Interviewer: The target is the Xcc1710-like domain-containing protein from the Solemya velum gill symbiont: MQFSEEQGEGNLIDSYQPGNLVINGVTYQQSLVIDRSGFESWPVRLATEISGETLQLAFERKPDVIIIGTGEKQYFPPADIHLPMLQFGIGIEIMDSAAAARTYNVLVSEGRSVVAAIIV

The starting antibody Fv is: VH: QVQLQQPGADLVRPGVSVKLSCKASGYTFTDHDMNWVKQRPGQGLEWIGMINPKFEKVRLSQKFKDKATLTVDKSSSTAYMQLSSPTSEDSAVYYCARLDKETYSLAYWGQGTLVTVSA VL: DIVLTQSPASLTVSLGQRATISCRASKSVTHEDITLLEWYQQKPGQPPKLLIYRASTLASGIPARFSGSGSRTDFTLTINPVEADDVATYYCQQTLKVPFTFGGGTKLEIK

A model of the two together, with the target as the first chain:
């Protein structure tokens, strides 16, 4: 028997405050890329550091929608940074990180294929 | 220099699947999405779909979801499109075209493969 | 799907005149000031050749007598002056959102 009886419901974000993202009761102090199957560190501290290369971490999870949380304040990076994902038919939503956490939870709860890349 | 190499012609019997190739050179194959375009004789251009070769994610036009299968072989820098169950409606020139990161457009095209489905 | 409608379907002009080809999109092809509308020239037996990208930017190696204009939904390719080498079919395409639809084409003839 090669598998355990483990059924994830998806990763929901318990709370966000600047510098602190809580998932499953654990506080993380770094930016994350998260979907229903898991999450990983995102090497982005400031919204101005968002790049096509760092967004590949979200794209590789094969989402239908990417939510970008730009930190404490809403910041709109140049469109060419996410344009290739948009061309590929991926929905792109950009907002501050608090809104991103809430929107992500709604979309995951609706069964949507969503990845959030959130600056913490 | 970017080049996309396609065989010039392929004669296909009805119902026998055919796999078209597009060999890329002059760039990092996994950095750019590969597109496929159909053109029937004397008619316009019709987008079939594209594949991201790094993650092998595919987007197809709805019209072609049961007709075309897009794949890649990263080790040979080659994109493939398979046509299932060909009919006379599938007789056309099939182009591969690379989506260019700098222009966001199809700047580089293969010479096309003429597929003829015999009666 | 974003439908592209080209007009006219065919057009005949004299050498040295201006040719104008229209492309209308059913939805905007502009995202945050970036417009992804292309123009291609195709001669018989050849693949399409990119003339204009981002609605108005001339592709490398294309003569300056080709120009593109427009935004959001209404676009124009202008050839001025028309030369004998311009006999071809011209297509618009949008690449903002899959499926990357093409216009129906405009055949340019000289006489």
């Amino acid at each position: 028997m090669q598998f355990s009886e483990e059924q994830g419901e998806g990763n929901l974000i318990d709370s966000y405050q600047p510098g602190n993202l809580v998932i499953n009761g654990v506080t993380y102090q770094q930016s994350l890329v998260i979907d229903r199957s898991g999450f990983e560190s995102w090497p982005v501290r400031l919204a101005t550091e968002i790049s096509g290369e760092t967004l590949q971490l979200a794209f590789e999870r094969k989402p239908d929608v990417i939510i970008i949380g730009t930190g404490e304040k809403q910041y709109f990076p140049p469109a060419d940074i996410h344009l290739p994902m948009l061309q590929f038919g991926i929905g792109i939503e950009i907002m501050d990180s608090a809104a991103a956490a809430r929107t992500y939870n709604v979309l995951v709860s609706e069964g949507r294929s969503v990845v959030a890349a959130i600056i913490v | 220099q970017v080049q996309l190499q396609q065989p010039g012609a392929d004669l296909v019997r009805p119902g026998v699947s055919v796999k078209l190739s597009c060999k890329a050179s002059g760039y990092t194959f996994t950095d750019h999405d590969m597109n496929w375009v159909k053109q029937r004789p004397g008619q316009g251009l019709e987008w079939i779909g594209m594949i991201n070769p790094k993650f092998e994610k595919v987007r197809l036009s709805q019209k072609f979801k049961d007709k075309a299968t897009l794949t890649v072989d990263k080790s040979s820098s080659t994109a493939y499109m398979q046509l299932s169950s060909p009919t006379s409606e599938d007789s056309a020139v099939y182009y591969c075209a690379r989506l260019d990161k700098e222009t966001y457009s199809l700047a580089y095209w293969g010479q096309g493969t003429l597929v003829t489905v015999s009666a | 799907d974003i439908v592209l409608t080209q007009s006219p379907a065919s057009l005949t002009v004299s050498l040295g005149q201006r040719a104008t080809i229209s492309c209308r999109a059913s939805k905007s092809v502009t995202h945050e000031d970036i417009t992804l509308l292309e123009w291609y020239q195709q001669k018989p037996g050849q693949p399409p050749k990119l003339l204009i990208y981002r609605a108005s930017t001339l592709a490398s190696g294309i003569p300056a007598r080709f120009s593109g204009s427009g935004s959001r939904t209404d676009f124009t390719l202008t050839i001025n002056p028309v030369e004998a080498d311009d006999v071809a079919t011209y297509y618009c395409q949008q690449t903002l959102k899959v499926p990357f639809t093409f216009g129906g084409g405009t055949k340019l003839e000289i006489k």

Designer: Every structure here, and every gain, loss or unchanged result, is computed rather than measured.

Interviewer: Numbering each chain sequentially, is the VH K57D/R59K variant likely to gain or lose affinity?

Designer: Likely to lose a great deal. VH Asp57 forms a salt bridge with target Lys62 but gives up the lysine's contact with target Phe59. VH Lys59 still touches target Phe88, without arginine's hydrogen bond to that residue's backbone. Either edit could be responsible.

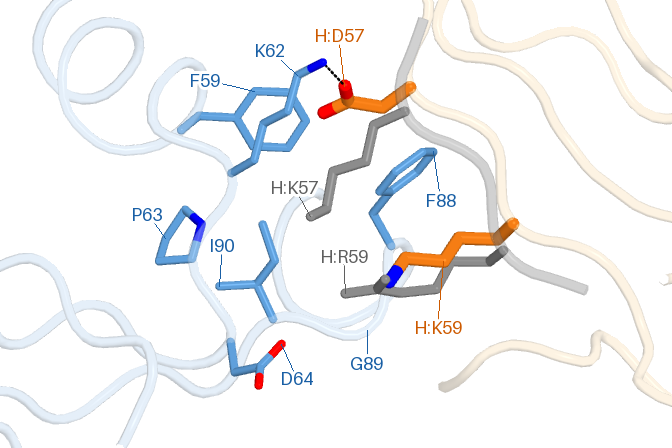
VH K57D/R59K near target Phe59, Lys62 and Phe88, with old side chains gray, new ones orange and target residues blue. The close-ups each come from a single predicted structure, whose polar contacts are dashed; the discussion ignores those that don't recur across predictions.

Interviewer: So if I introduce VL F100W, does binding go down?

Designer: Yes, it is predicted to drop. The tryptophan keeps the contact with target Gln87 and adds a hydrogen bond to its backbone. However, VH Asn52 and Phe55 leave target Phe59, and VL His31 loses its hydrogen bond to target His82, which may outweigh the local gain.

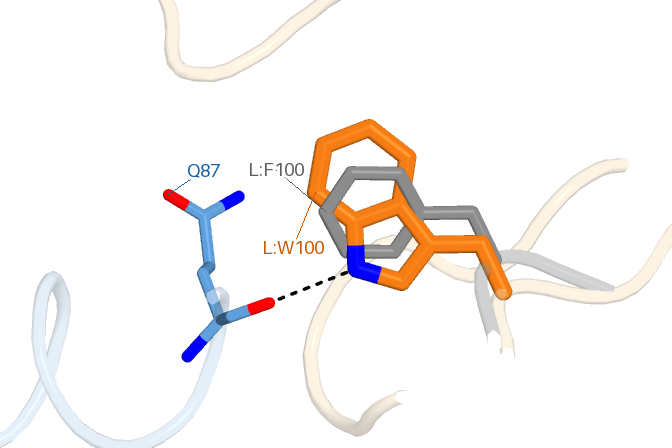
VL F100W beside target Gln87, with the old binder overlaid on the new pose.

Interviewer: Is VH F55Y/R59Y tolerated without loss of affinity?

Designer: No, predicted affinity falls sharply. VH residue 55 shifts from target Phe59 and Glu60 to Glu60 and Arg61. VH Tyr59 lacks arginine's hydrogen bond to the target Phe88 backbone. Both variants replacing VH Arg59 fare badly, suggesting that it matters, though neither isolates it.

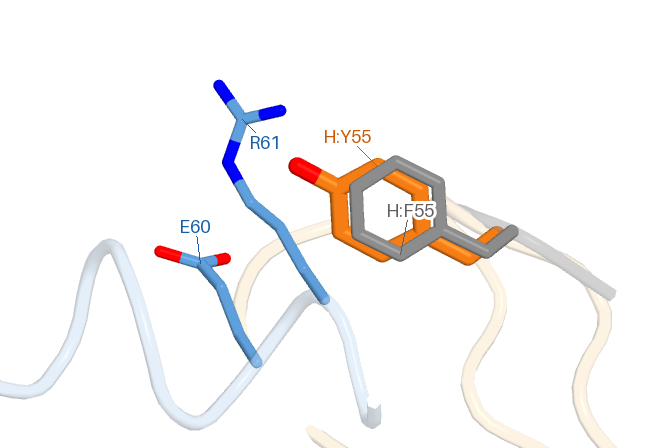
VH F55Y beside target Glu60 and Arg61, with the old binder overlaid on the new pose.

Interviewer: Does VL K97L lose or gain affinity relative to the running best?

Designer: Neither, by the prediction. The lysine only grazes target Gln87, and the leucine makes no lasting contact, so this side chain seems peripheral. The starting design remains the running best.

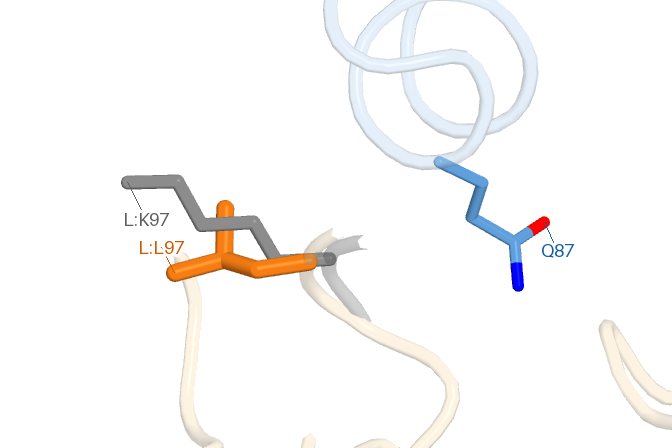
VL K97L near target Gln87.

Interviewer: Would VL L36E/F100K disrupt binding?

Designer: Yes, modelled binding weakens. VL Leu36 rests against target Leu83 and Gln87, whereas glutamate hardly reaches them. VL Lys100 trades phenylalanine's packing against target Gln87 for a hydrogen bond to its backbone. Charged groups are probably poor substitutes for this nonpolar packing.

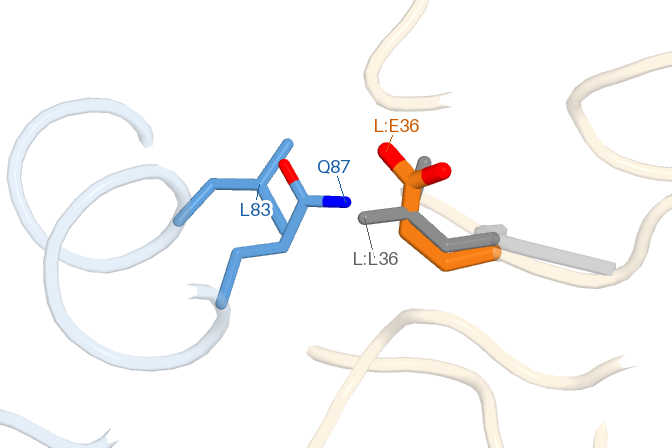
VL L36E near target Leu83 and Gln87, with the old binder overlaid on the new pose.

Interviewer: What happens to affinity when VL T95S/V98I is introduced?

Designer: Computed affinity holds steady. VL residue 95 bonds to target Gln87 through its own backbone, which serine can do too. VL residue 98 stays nonpolar and moves its contact from target Phe88 to Gly89. Neither edit is kept.

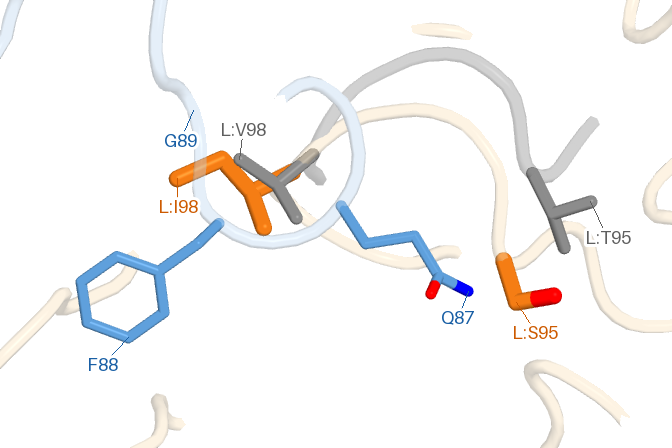
VL T95S/V98I with target Gln87, Phe88 and Gly89.

Interviewer: Assess whether the VL T95A/L96Y variant is likely to gain or lose affinity.

Designer: Likely to lose it. VL Ala95 retains the backbone hydrogen bond to target Gln87, and VL Tyr96, like the leucine, only brushes the target. Those contacts explain little. The cost may lie elsewhere, as VH Tyr104 stops packing against target Gln87 and VL Leu36 parts from target Leu83.

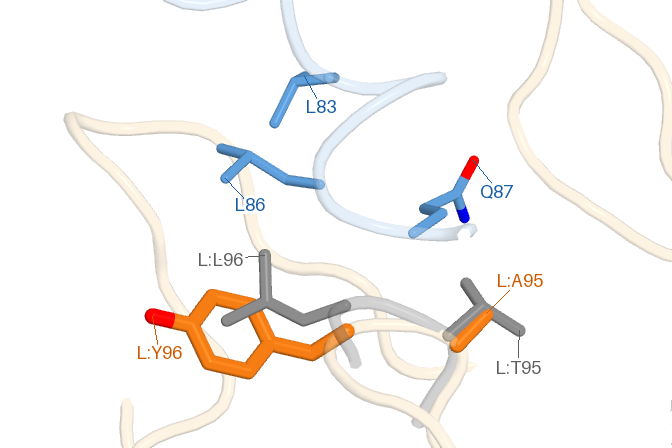
VL T95A/L96Y with target Leu83, Leu86 and Gln87.

Interviewer: If I introduce VH K57F, does binding go down?

Designer: No, predicted binding rises greatly. The phenylalanine keeps lysine's contacts with target Phe59 and Phe88 and adds target Lys62. A neutral ring plausibly suits two aromatic neighbors and a lysine better than a positive charge does. Hydrogen bonds also appear from VH Lys54 to target Gln56, and between the backbones of VL Leu96 and target Gln87. This becomes the running best.

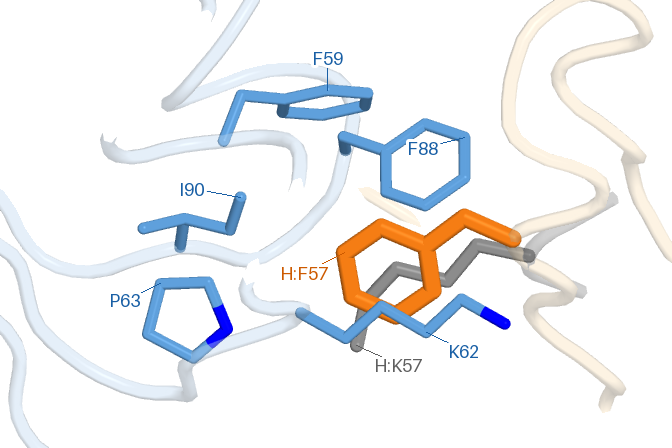
VH K57F among target Phe59, Lys62, Phe88 and Ile90.

Interviewer: On that design, is VH Y104L/VL F100W tolerated without loss of affinity?

Designer: Yes, and predicted affinity even improves. VH Leu104 keeps tyrosine's contacts with target Leu83 and Pro84 and its backbone hydrogen bond to target Gln87, but no longer packs against that glutamine. VH Leu99 and VL Thr95 now do, and VL Trp100 adds a hydrogen bond to its backbone. Since VL F100W alone hurts the starting design, its effect may depend on its surroundings, perhaps on room left by the smaller leucine. Neither edit can take sole credit, and both join the running best.

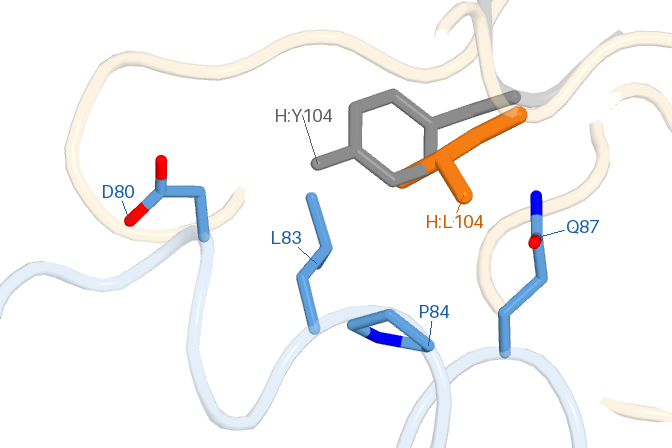
VH Y104L with target Asp80, Leu83, Pro84 and Gln87.

Interviewer: Tell me whether VH F55R loses or gains affinity against the running best.

Designer: It is expected to lose affinity. Arginine keeps the contacts with target Phe59 and Glu60 and adds a salt bridge to the latter. But VH Lys54 loses its hydrogen bond to target Gln56, and VH Phe57 leaves target Ile90. The salt bridge may not repay the cost of stripping water from a charge beside a nonpolar patch.

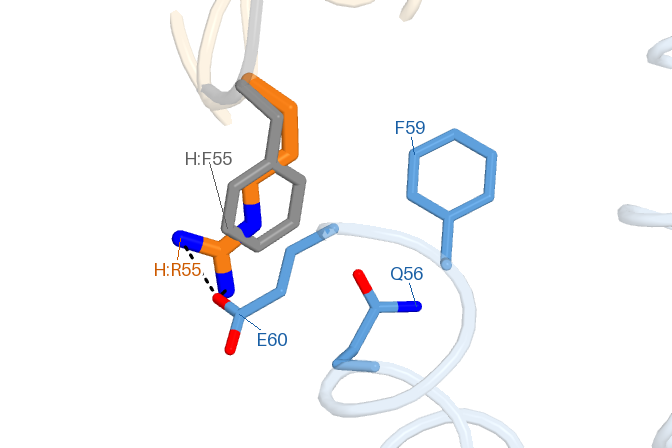
VH F55R with target Gln56, Phe59 and Glu60.

Interviewer: Would VH F57W disrupt binding?

Designer: Yes, severely, in the prediction. Tryptophan touches everything the phenylalanine does, plus target Pro63. Yet the salt bridge from VH Arg59 to target Asp64 disappears, as do the bond from VH Lys54 to target Gln56 and the contact of VH Leu99 with target Gln87. The larger ring probably displaces its neighbors.

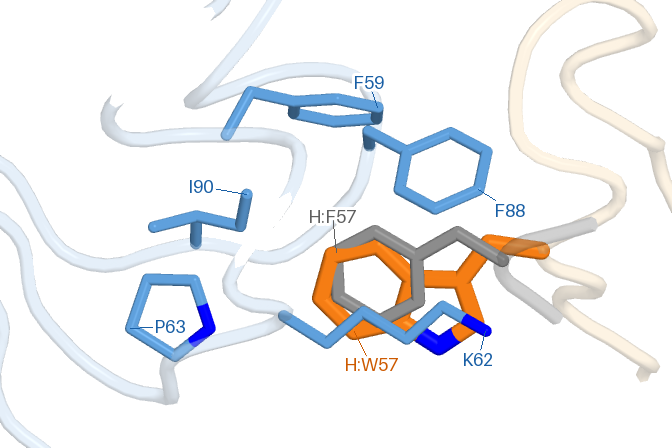
VH F57W among target Phe59, Lys62, Pro63, Phe88 and Ile90.

Interviewer: What happens to affinity with VL I34Y?

Designer: Modelled affinity stays about level. Isoleucine touches only target Leu83, while tyrosine also reaches target Ala79 and Asp80. Meanwhile VH Leu99 and VL Thr95 stop packing against target Gln87, so the changes may cancel. The edit is not carried forward.

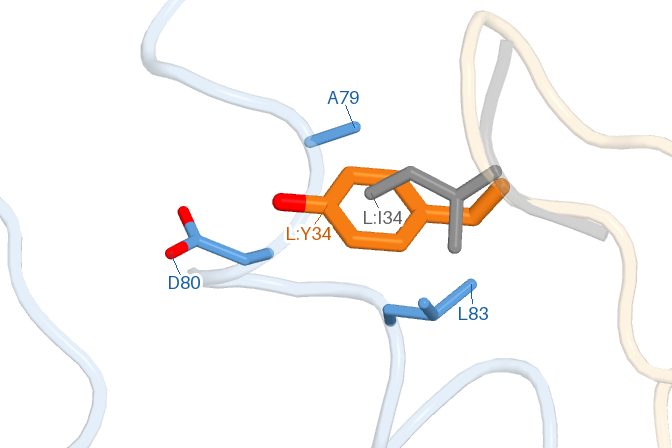
VL I34Y with target Ala79, Asp80 and Leu83.

Interviewer: Is the VH F55I variant likely to gain or lose affinity?

Designer: Likely neither, so the running best stands. Isoleucine preserves the contacts with target Phe59 and Glu60, and adds packing and a backbone hydrogen bond to target Lys62. The contacts with target Gln56 and Ile90 vanish just as with VH F55R, which suggests that arginine's penalty comes from its own chemistry more than from those losses.

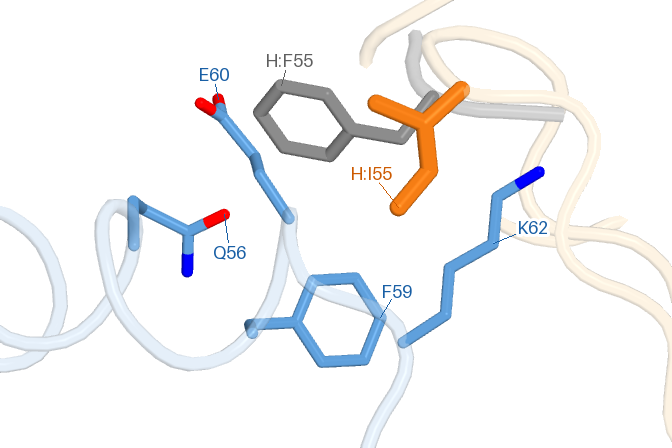
VH F55I with target Gln56, Phe59, Glu60 and Lys62.

Interviewer: So if I introduce VH F55Y/VL I34L, does binding go down?

Designer: No, it is predicted to hold steady. VH Tyr55 stays against target Phe59 and Glu60 and bonds through its backbone to target Lys62, while the bond from VH Lys54 to target Gln56 goes. VL Leu34 keeps target Leu83 and adds Ala79 and Asp80. Neither edit is kept. Tyrosine's acceptance here points toward R59Y as the trouble in VH F55Y/R59Y, although the backgrounds differ.

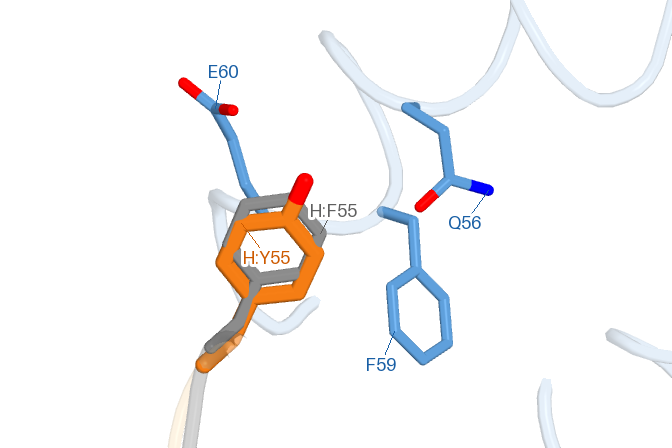
VH F55Y with target Gln56, Phe59 and Glu60.

Interviewer: Is VL L36W tolerated without loss of affinity?

Designer: No, the predicted loss is large. The leucine sits against target Leu83 and Gln87, and tryptophan may be too bulky for that space. The complex cannot be modelled reliably, so there are no new contacts to check that idea against.

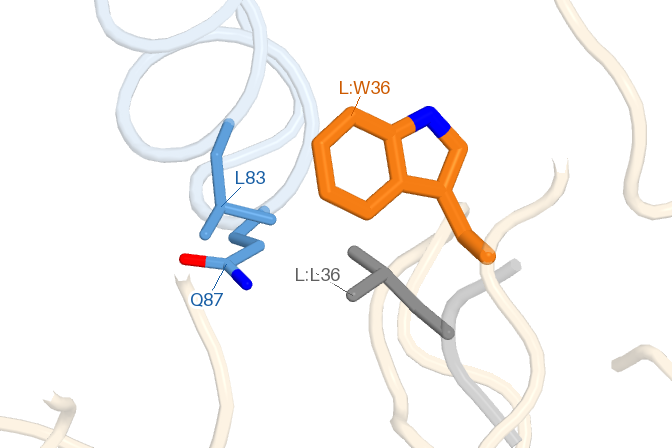
VL L36W with target Leu83 and Gln87.

Interviewer: Which design is best overall?

Designer: The one carrying VH K57F/Y104L and VL F100W. It is predicted to bind far better than the start, with a confidently modelled interface: VH: QVQLQQPGADLVRPGVSVKLSCKASGYTFTDHDMNWVKQRPGQGLEWIGMINPKFEFVRLSQKFKDKATLTVDKSSSTAYMQLSSPTSEDSAVYYCARLDKETLSLAYWGQGTLVTVSA VL: DIVLTQSPASLTVSLGQRATISCRASKSVTHEDITLLEWYQQKPGQPPKLLIYRASTLASGIPARFSGSGSRTDFTLTINPVEADDVATYYCQQTLKVPWTFGGGTKLEIK

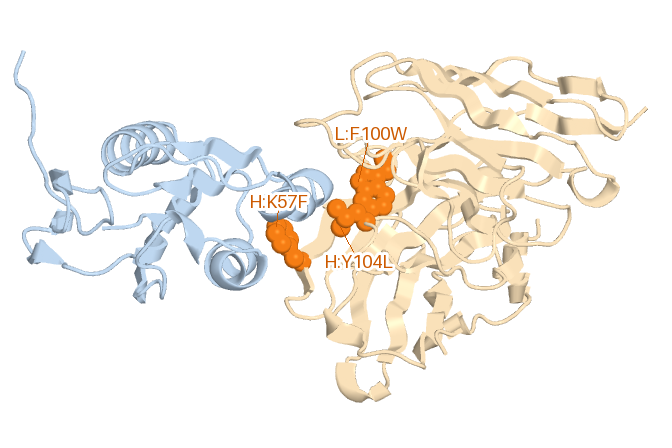
The final complex, with the target pale blue, the binder pale orange, and the side chains of VH K57F/Y104L and VL F100W as orange spheres.

Interviewer: What does this target want from a binder?

Designer: The predictions favor well-sized nonpolar side chains on two patches. Around target Phe59 and Phe88, they favor phenylalanine at VH 57 and an uncharged residue at VH 55, where phenylalanine, isoleucine and tyrosine all serve. VH Arg59 looks worth keeping for its bonds to target Asp64 and the Phe88 backbone.

Around target Leu83, Pro84 and Gln87, they favor leucine at VL 36, and leucine at VH 104 paired with tryptophan at VL 100, with hydrogen bonds holding the glutamine. VL 34 accepts several hydrophobic side chains, and VL 97 seems to matter little.

They argue against tryptophan at VH 57 or VL 36, arginine at VH 55 and, less certainly, charges at VH 57, VL 36 and VL 100. An added salt bridge or hydrogen bond does not by itself ensure better predicted binding, so each edit needs judging across the whole interface.